Mutating a minibinder against a DUF2147 domain-containing protein

A phenylalanine on a loop, next to a methionine, was the most distinctive residue of this site on a DUF2147 domain-containing protein from Alphaproteobacteria. The structures were all modeled, so every effect on binding described here is a prediction and none was measured.

Target sequence: MSSLSLTSTRKLRVIAAGGAAACALVIHTTIGSAIAQEPPQELGIWYDDTGRGAVKISQCGTYLCGHIHWLKSPLNSKGEPLHDANNPNPNARMRPVCGMQVFGQLTPQGDGTWDGGWIYDPKVGKSYDVEIKSAGADVLEVRGYAGIKMFGKTLVWRKAPDDLPNCDLAEANGSKR

Starting binder, 68 residues: MTFEELEAKMPEYPELKAYFESLSPLDQEIFKRQVPKMPGLTPEQMVEIAKKAPPSFFGSKSSSDDDD

Predicted complex (target, then binder):
Amino acid sequence: MSSLSLTSTRKLRVIAAGGAAACALVIHTTIGSAIAQEPPQELGIWYDDTGRGAVKISQCGTYLCGHIHWLKSPLNSKGEPLHDANNPNPNARMRPVCGMQVFGQLTPQGDGTWDGGWIYDPKVGKSYDVEIKSAGADVLEVRGYAGIKMFGKTLVWRKAPDDLPNCDLAEANGSKR
Amino acid sequence: MTFEELEAKMPEYPELKAYFESLSPLDQEIFKRQVPKMPGLTPEQMVEIAKKAPPSFFGSKSSSDDDD
Repeated sequence: MSSLSLTSTRKLRVIAAGGAAACALVIHTTIGSAIAQEPPQELGIWYDDTGRGAVKISQCGTYLCGHIHWLKSPLNSKGEPLHDANNPNPNARMRPVCGMQVFGQLTPQGDGTWDGGWIYDPKVGKSYDVEIKSAGADVLEVRGYAGIKMFGKTLVWRKAPDDLPNCDLAEANGSKR
Repeated sequence: MTFEELEAKMPEYPELKAYFESLSPLDQEIFKRQVPKMPGLTPEQMVEIAKKAPPSFFGSKSSSDDDD
């Protein structure tokens, strides 16, 4: 009797006090309409096509953005962090590669793609237009193009573990032993 | 134009031919599907755009570039 009384007072009083149970029962009918926001499948950490770097994709407002999260070789041969040495702007050449934003301004296109963004390649110091599309649970197609999509190249990035070490932590801990 | 019509003209545009042949099979298929969707794009304009296209980006295979 006491367990029924306790359950009845919490749920029945809520139901009786405003028809909240009726509203809750009506709410189950919204299951037929998928209005819940699911995070984009593109979020998370992705190895690039060489496996020597990984990019963390996150939302930045309504856009997707990507920042270098992990580098297989975060230090140069002198034990110094890699810098953006090929940047055409001399004032930007001292910025670290680790943590650098390498793409942004990707907008959803309604067909499952993100497009209209930019991608920066620090190895050549150049930016391109970018489109990103999920091609399976663990596969991301990253297409860089110049002006129009006809003139582009598609890279395949693969999902990295969520616990892949951030390269900033590797720099803070010093050189690999 | 169709891709077949463009392909017939490619010997006159060696840079465009080289660009197309450098593409992966996936990127070649994308190129082919886009040609008829770009009816105002001339082969000369295609050559100029191809010169700006990424030859290889982000996924450089050389590890010596990382070591500076």

The binder's helices surrounded that loop's F151 and M150, while binder D27 met target R143 and T154 on the neighboring strands. A binder loop carrying P54, F57 and F58 lay across a largely hydrophobic patch of the target's sheet. Mutations always refer to the binder, and each candidate was made from and compared with the incumbent, the best design up to that point.

1. With F58L and D67E, predicted binding was reduced. F58 had packed against target D48, V55, V102, I119 and W157, with a backbone hydrogen bond to D121, whereas L58 only grazed D121 and K123. Position 67 had no stable contact either way. Leaving the hydrophobic patch may have been the cost, but neither mutation was isolated here.

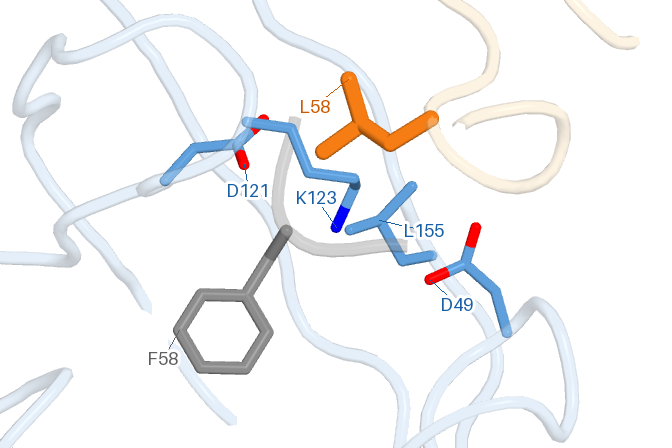
F58L near target D121, K123 and L155, with the old binder overlaid on the new pose, the old side chain gray, the new one orange and target residues blue. Only one of the repeated predictions is pictured each time, with dashes for its possible hydrogen bonds; a bond that most other predictions lack is treated as absent in the text.

2. M38N with I49G improved predicted binding and became the incumbent. Loop residue 38 largely let go of target I148, and position 49 in helix 4 of F151. Meanwhile binder L41 settled against M150 and F151, and Q34 reached K149. The smaller residues may have let their neighbors repack around the target loop.

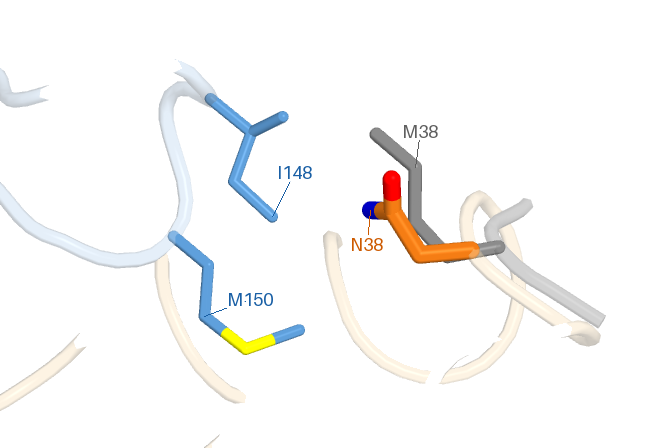
M38N beside target I148 and M150.

3. D27P and P54G were predicted to impair binding severely, and the model could not place the binder reliably. D27 in helix 3 had formed a salt bridge with target R143 and hydrogen bonds to T154, while P54 had rested on Y128, G144, Y145 and G152. Proline can disrupt a helix and glycine can loosen a loop, so either could have been responsible.

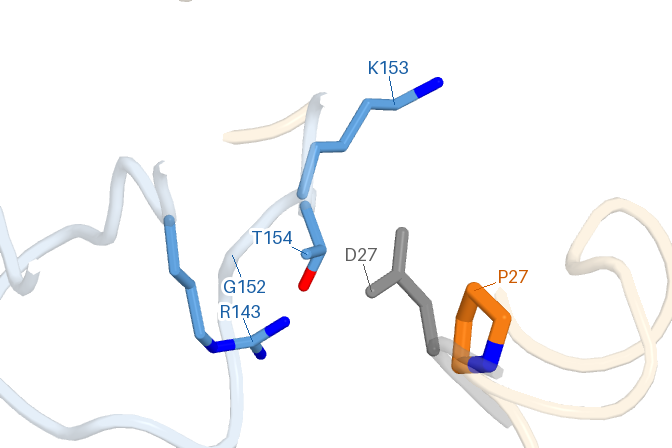
D27P overlaid on the earlier pose, near target R143, K153 and T154.

4. Q34E plus S56G ranked higher and was carried forward. In helix 3, E34 kept the glutamine's packing on target K149 and M150. In the loop, S56 had lacked a lasting contact, and G56 merely brushed D121, K153 and L155. A negative charge near K149 or a more pliable loop could have helped, though the contacts did not settle it.

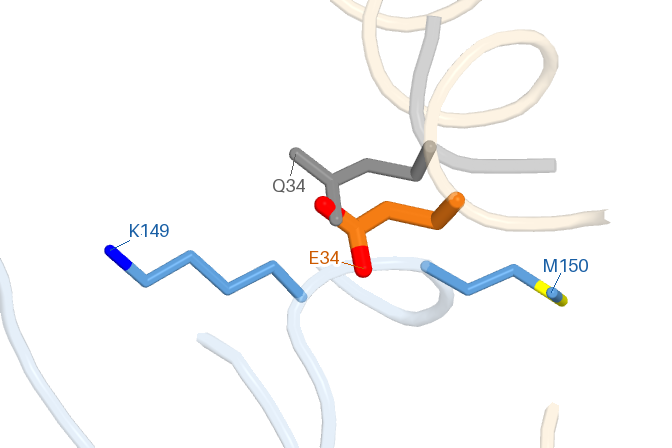
Q34E beside target K149 and M150.

5. Predicted binding was much weaker with A50L and F58W. L50 in helix 4 packed on target F151, which alanine had only skimmed, and W58 added a hydrogen bond to D48 and packing on Y120 and L155. However, binder L41 lost F151 and P55 lost its backbone hydrogen bond to K153. The extra bulk may have displaced neighboring residues.

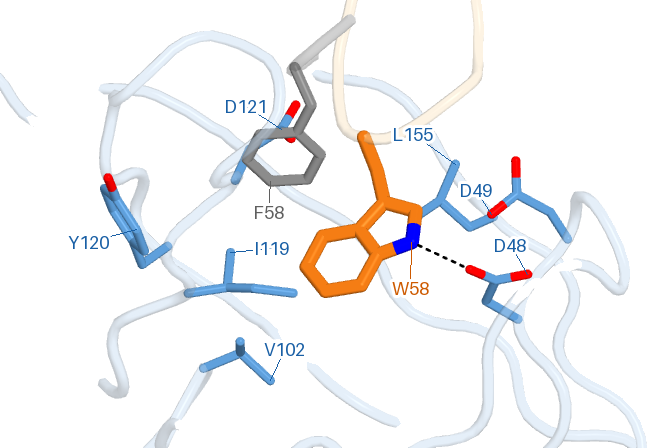
F58W among target D48, V102, I119, Y120 and L155, with the old binder overlaid on the new pose.

6. The I30V and A53H candidate was predicted to bind worse. V30 in helix 3 still lay against target R143, and H53 added A146 to alanine's contact with F151. But the binder shifted, losing the hydrogen bond from its Y19 to the target's G152 backbone, along with L41's packing on F151. The histidine may have needed more room than was available.

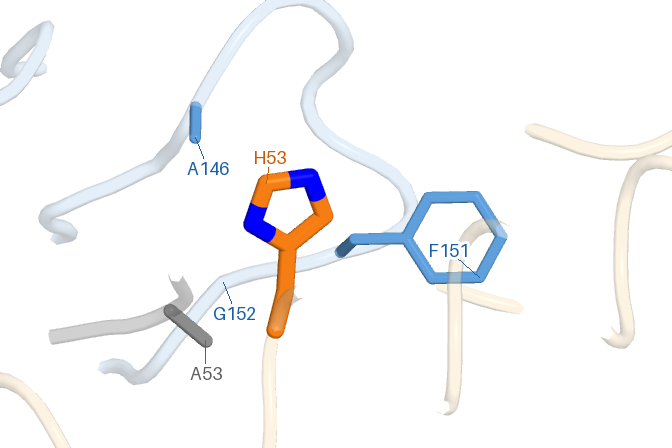
A53H near target A146, F151 and G152.

7. P54W together with G59H ranked far lower. W54 left the proline's seat on target Y128, G144, Y145 and G152 and packed on K153 instead. H59 lost the glycine's glancing contacts, and the backbone hydrogen bonds to G152 and K153 disappeared. Both mutations put large rings in a closely fitted loop, which probably changed its path.

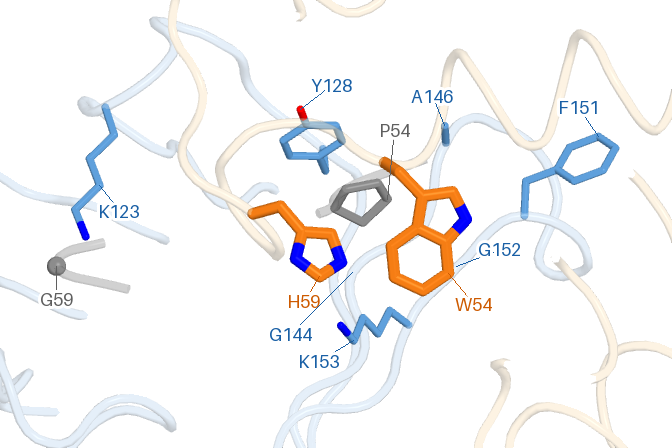
P54W and G59H, with target K123, Y128, G144, G152 and K153.

8. K52R and F58V left predicted binding about unchanged, so the incumbent stayed. At the end of helix 4, arginine barely reached target Y128 and A146, just like lysine. V58 gave up the hydrophobic patch and only grazed D121. The contacts did not explain why that cost so little, but the aromatic ring appeared dispensable.

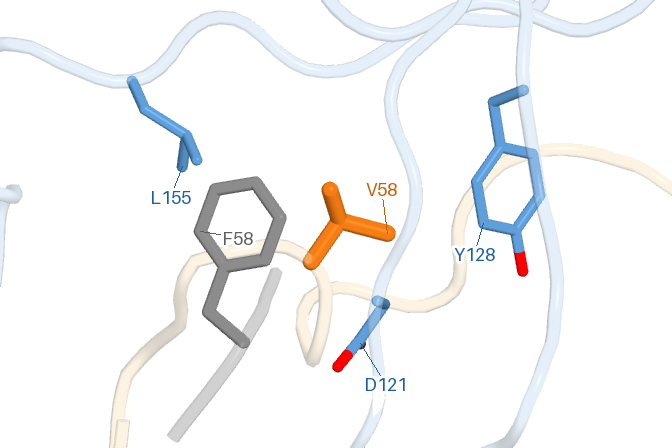
F58V near target D121, Y128 and L155, with the old binder overlaid on the new pose.

9. For I30M and A53E, predicted binding was sharply reduced. M30 still packed on target R143, but E53 lost alanine's contact with F151. Binder Y19 again lost its bond to G152, and L41 came off F151. A larger, charged side chain seemed a poor partner for that ring, although the methionine may have contributed.

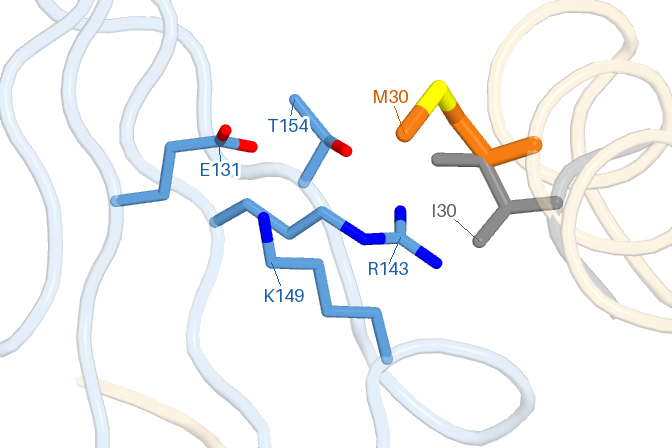
I30M with target E131, R143, K149 and T154.

10. D27I with F57W was predicted to bind far worse and gave no trustworthy pose. Isoleucine could not reproduce the aspartate's polar bonds to target R143 and T154. Tryptophan also had to fit where F57 had nestled against I119, D121, Y128, G144 and L155. The two effects could not be separated.

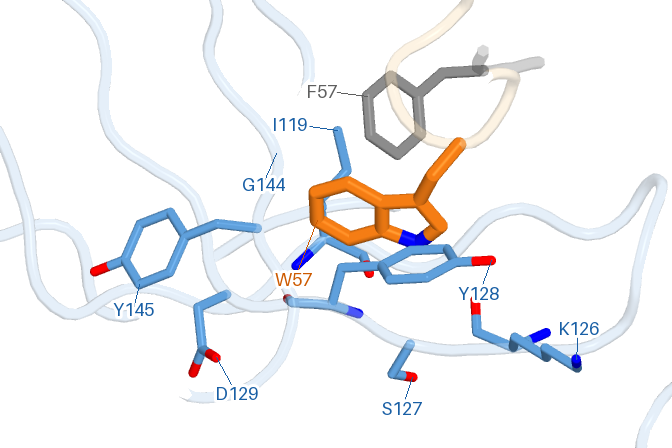
F57W overlaid on the earlier pose, near target I119, Y128, G144 and Y145.

11. M46N alone weakened predicted binding. M46 in helix 4 had covered both target M150 and F151, while asparagine kept only F151, and binder L41 lost M150 too. The long nonpolar side chain likely held this hydrophobic cluster together better than a short amide could.

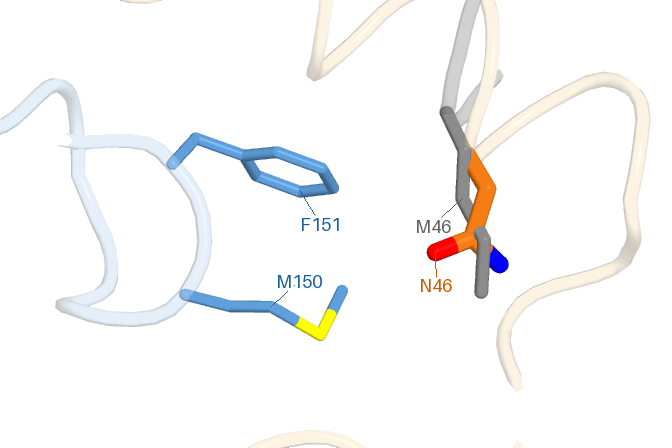
M46N beside target M150 and F151.

12. With D27N and K61T, predicted binding was essentially the same, and neither was kept. N27 replaced the salt bridge to target R143 with a hydrogen bond and retained the bond to the T154 backbone, though not to its side chain. Loop position 61 remained peripheral. Hydrogen bonding at 27 thus seemed to matter more than charge.

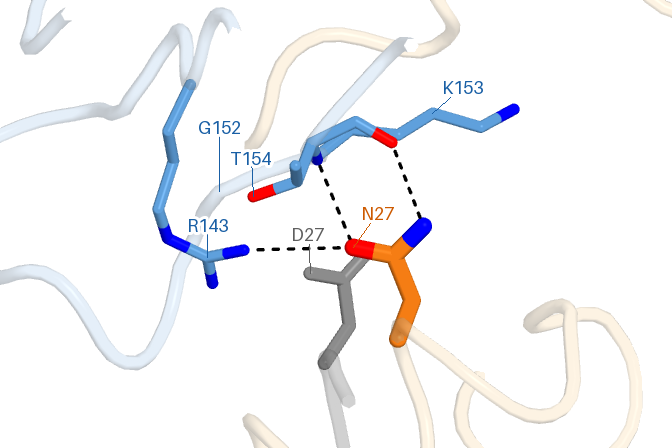
D27N with target R143, K153 and T154.

13. G49W made no real difference to predicted binding and was not adopted. Glycine had scarcely touched target F151, whereas tryptophan spread across A146, G147, I148 and F151. This position evidently had room for bulk, but the added contact brought no clear gain.

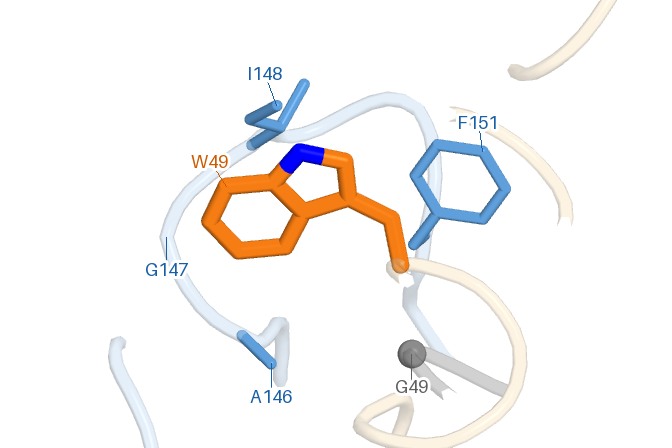
G49W with target A146, G147, I148 and F151.

14. F31H and N38V ranked much lower, and the binder's placement became uncertain. F31 in helix 3 and N38 in the following loop had both packed on target M150. A more polar ring may have suited the methionine poorly, or the branched valine may have strained the loop.

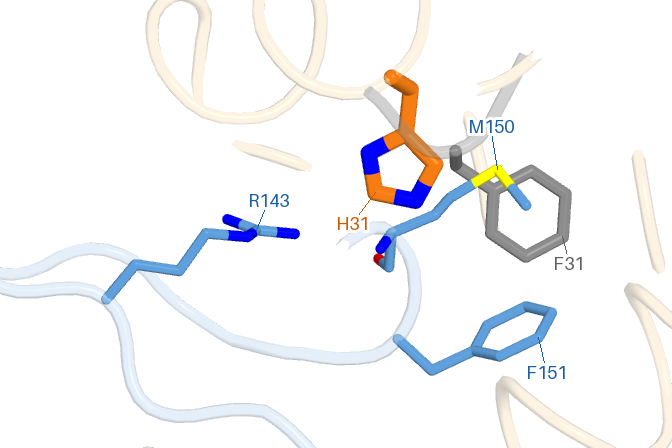
F31H near target R143, M150 and F151.

15. P54Q on its own was predicted to impair binding. Glutamine held none of the proline's contacts with target Y128, G144, Y145 and G152, and binder F58 slid off V102 and W157. Proline probably both fitted this surface and shaped the loop, which would also agree with the glycine and tryptophan results.

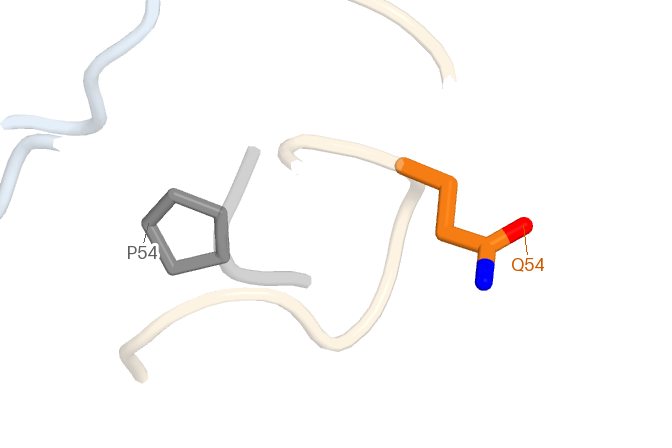
P54Q with the old binder overlaid on the new pose and no target residue near enough to draw.

16. Predicted binding was weaker with A53Y. Tyrosine added target A146 to the F151 contact, but the binder shifted, parting Y19 from G152, L41 from F151 and P54 from Y128. This single mutation echoed the histidine and glutamate candidates, suggesting that position 53 needed to stay small.

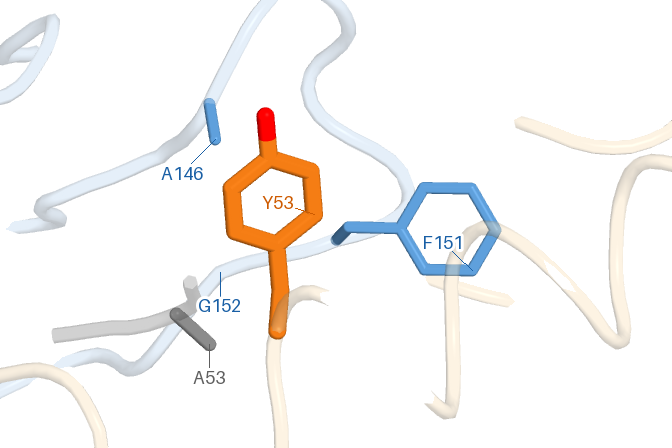
A53Y near target A146, F151 and G152.

17. F58L by itself gave stronger predicted binding and replaced the incumbent. Leucine lost target V55 and P122 but kept V102, I119, W157 and the backbone hydrogen bond to D121. Binder F57 gained V142, while Y19 lost its bond to G152. In the first candidate, leucine had left this patch, but that design also carried D67E and lacked the mutations adopted since. Its benefit therefore seemed to depend on context.

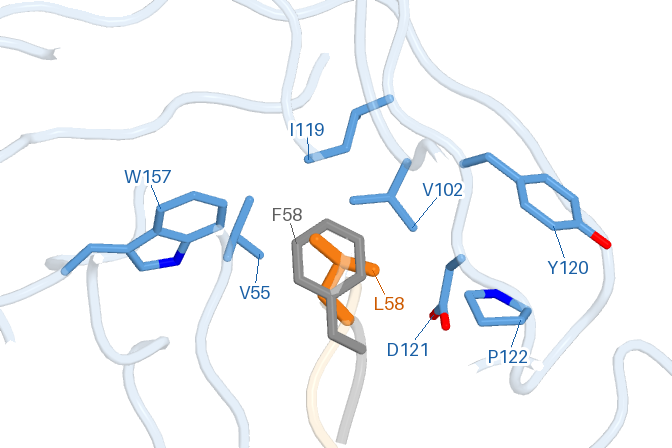
F58L among target V102, I119, D121 and W157.

The last candidate was the best overall, carrying Q34E, M38N, I49G, S56G and F58L. It was predicted to bind far better than the start, with a confidently modeled interface.

Final binder: MTFEELEAKMPEYPELKAYFESLSPLDQEIFKREVPKNPGLTPEQMVEGAKKAPPGFLGSKSSSDDDD

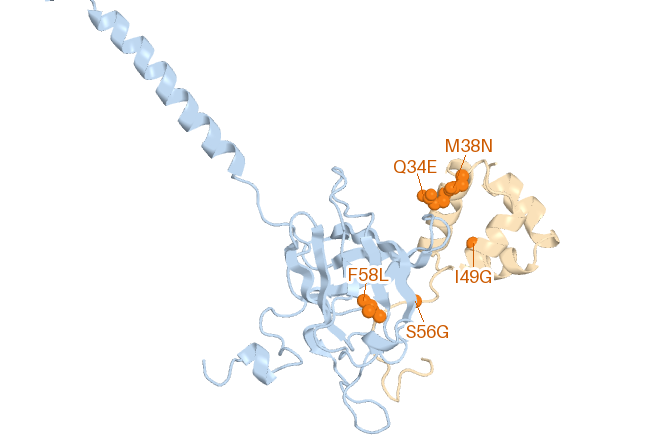
The final complex, with the target pale blue, the binder pale orange and side chains that differ from the start as orange spheres.

Overall, the predictions favored a nonpolar collar around target M150 and F151, supplied by binder Y19, F31, V35, L41, M46, A50 and A53. Within it, they preferred methionine to a short polar residue at 46 and a small side chain at 53, while 49 tolerated either glycine or tryptophan. Against target R143 and T154, they favored a compact hydrogen-bonding residue at 27, either aspartate or asparagine. On the sheet, they favored proline at 54 against target Y128 and Y145, the retained F57 against I119 and L155, and, in the final context, leucine at 58 against V102, I119 and W157.

The changes to avoid were enlarging 53, replacing P54 and shortening M46 to asparagine. Removing the polar group at 27, making 31 more polar and putting tryptophan at 57 or 58 also looked risky, though these were only tried in pairs. Added contacts were a poor guide to predicted binding, especially when they moved the rest of the binder.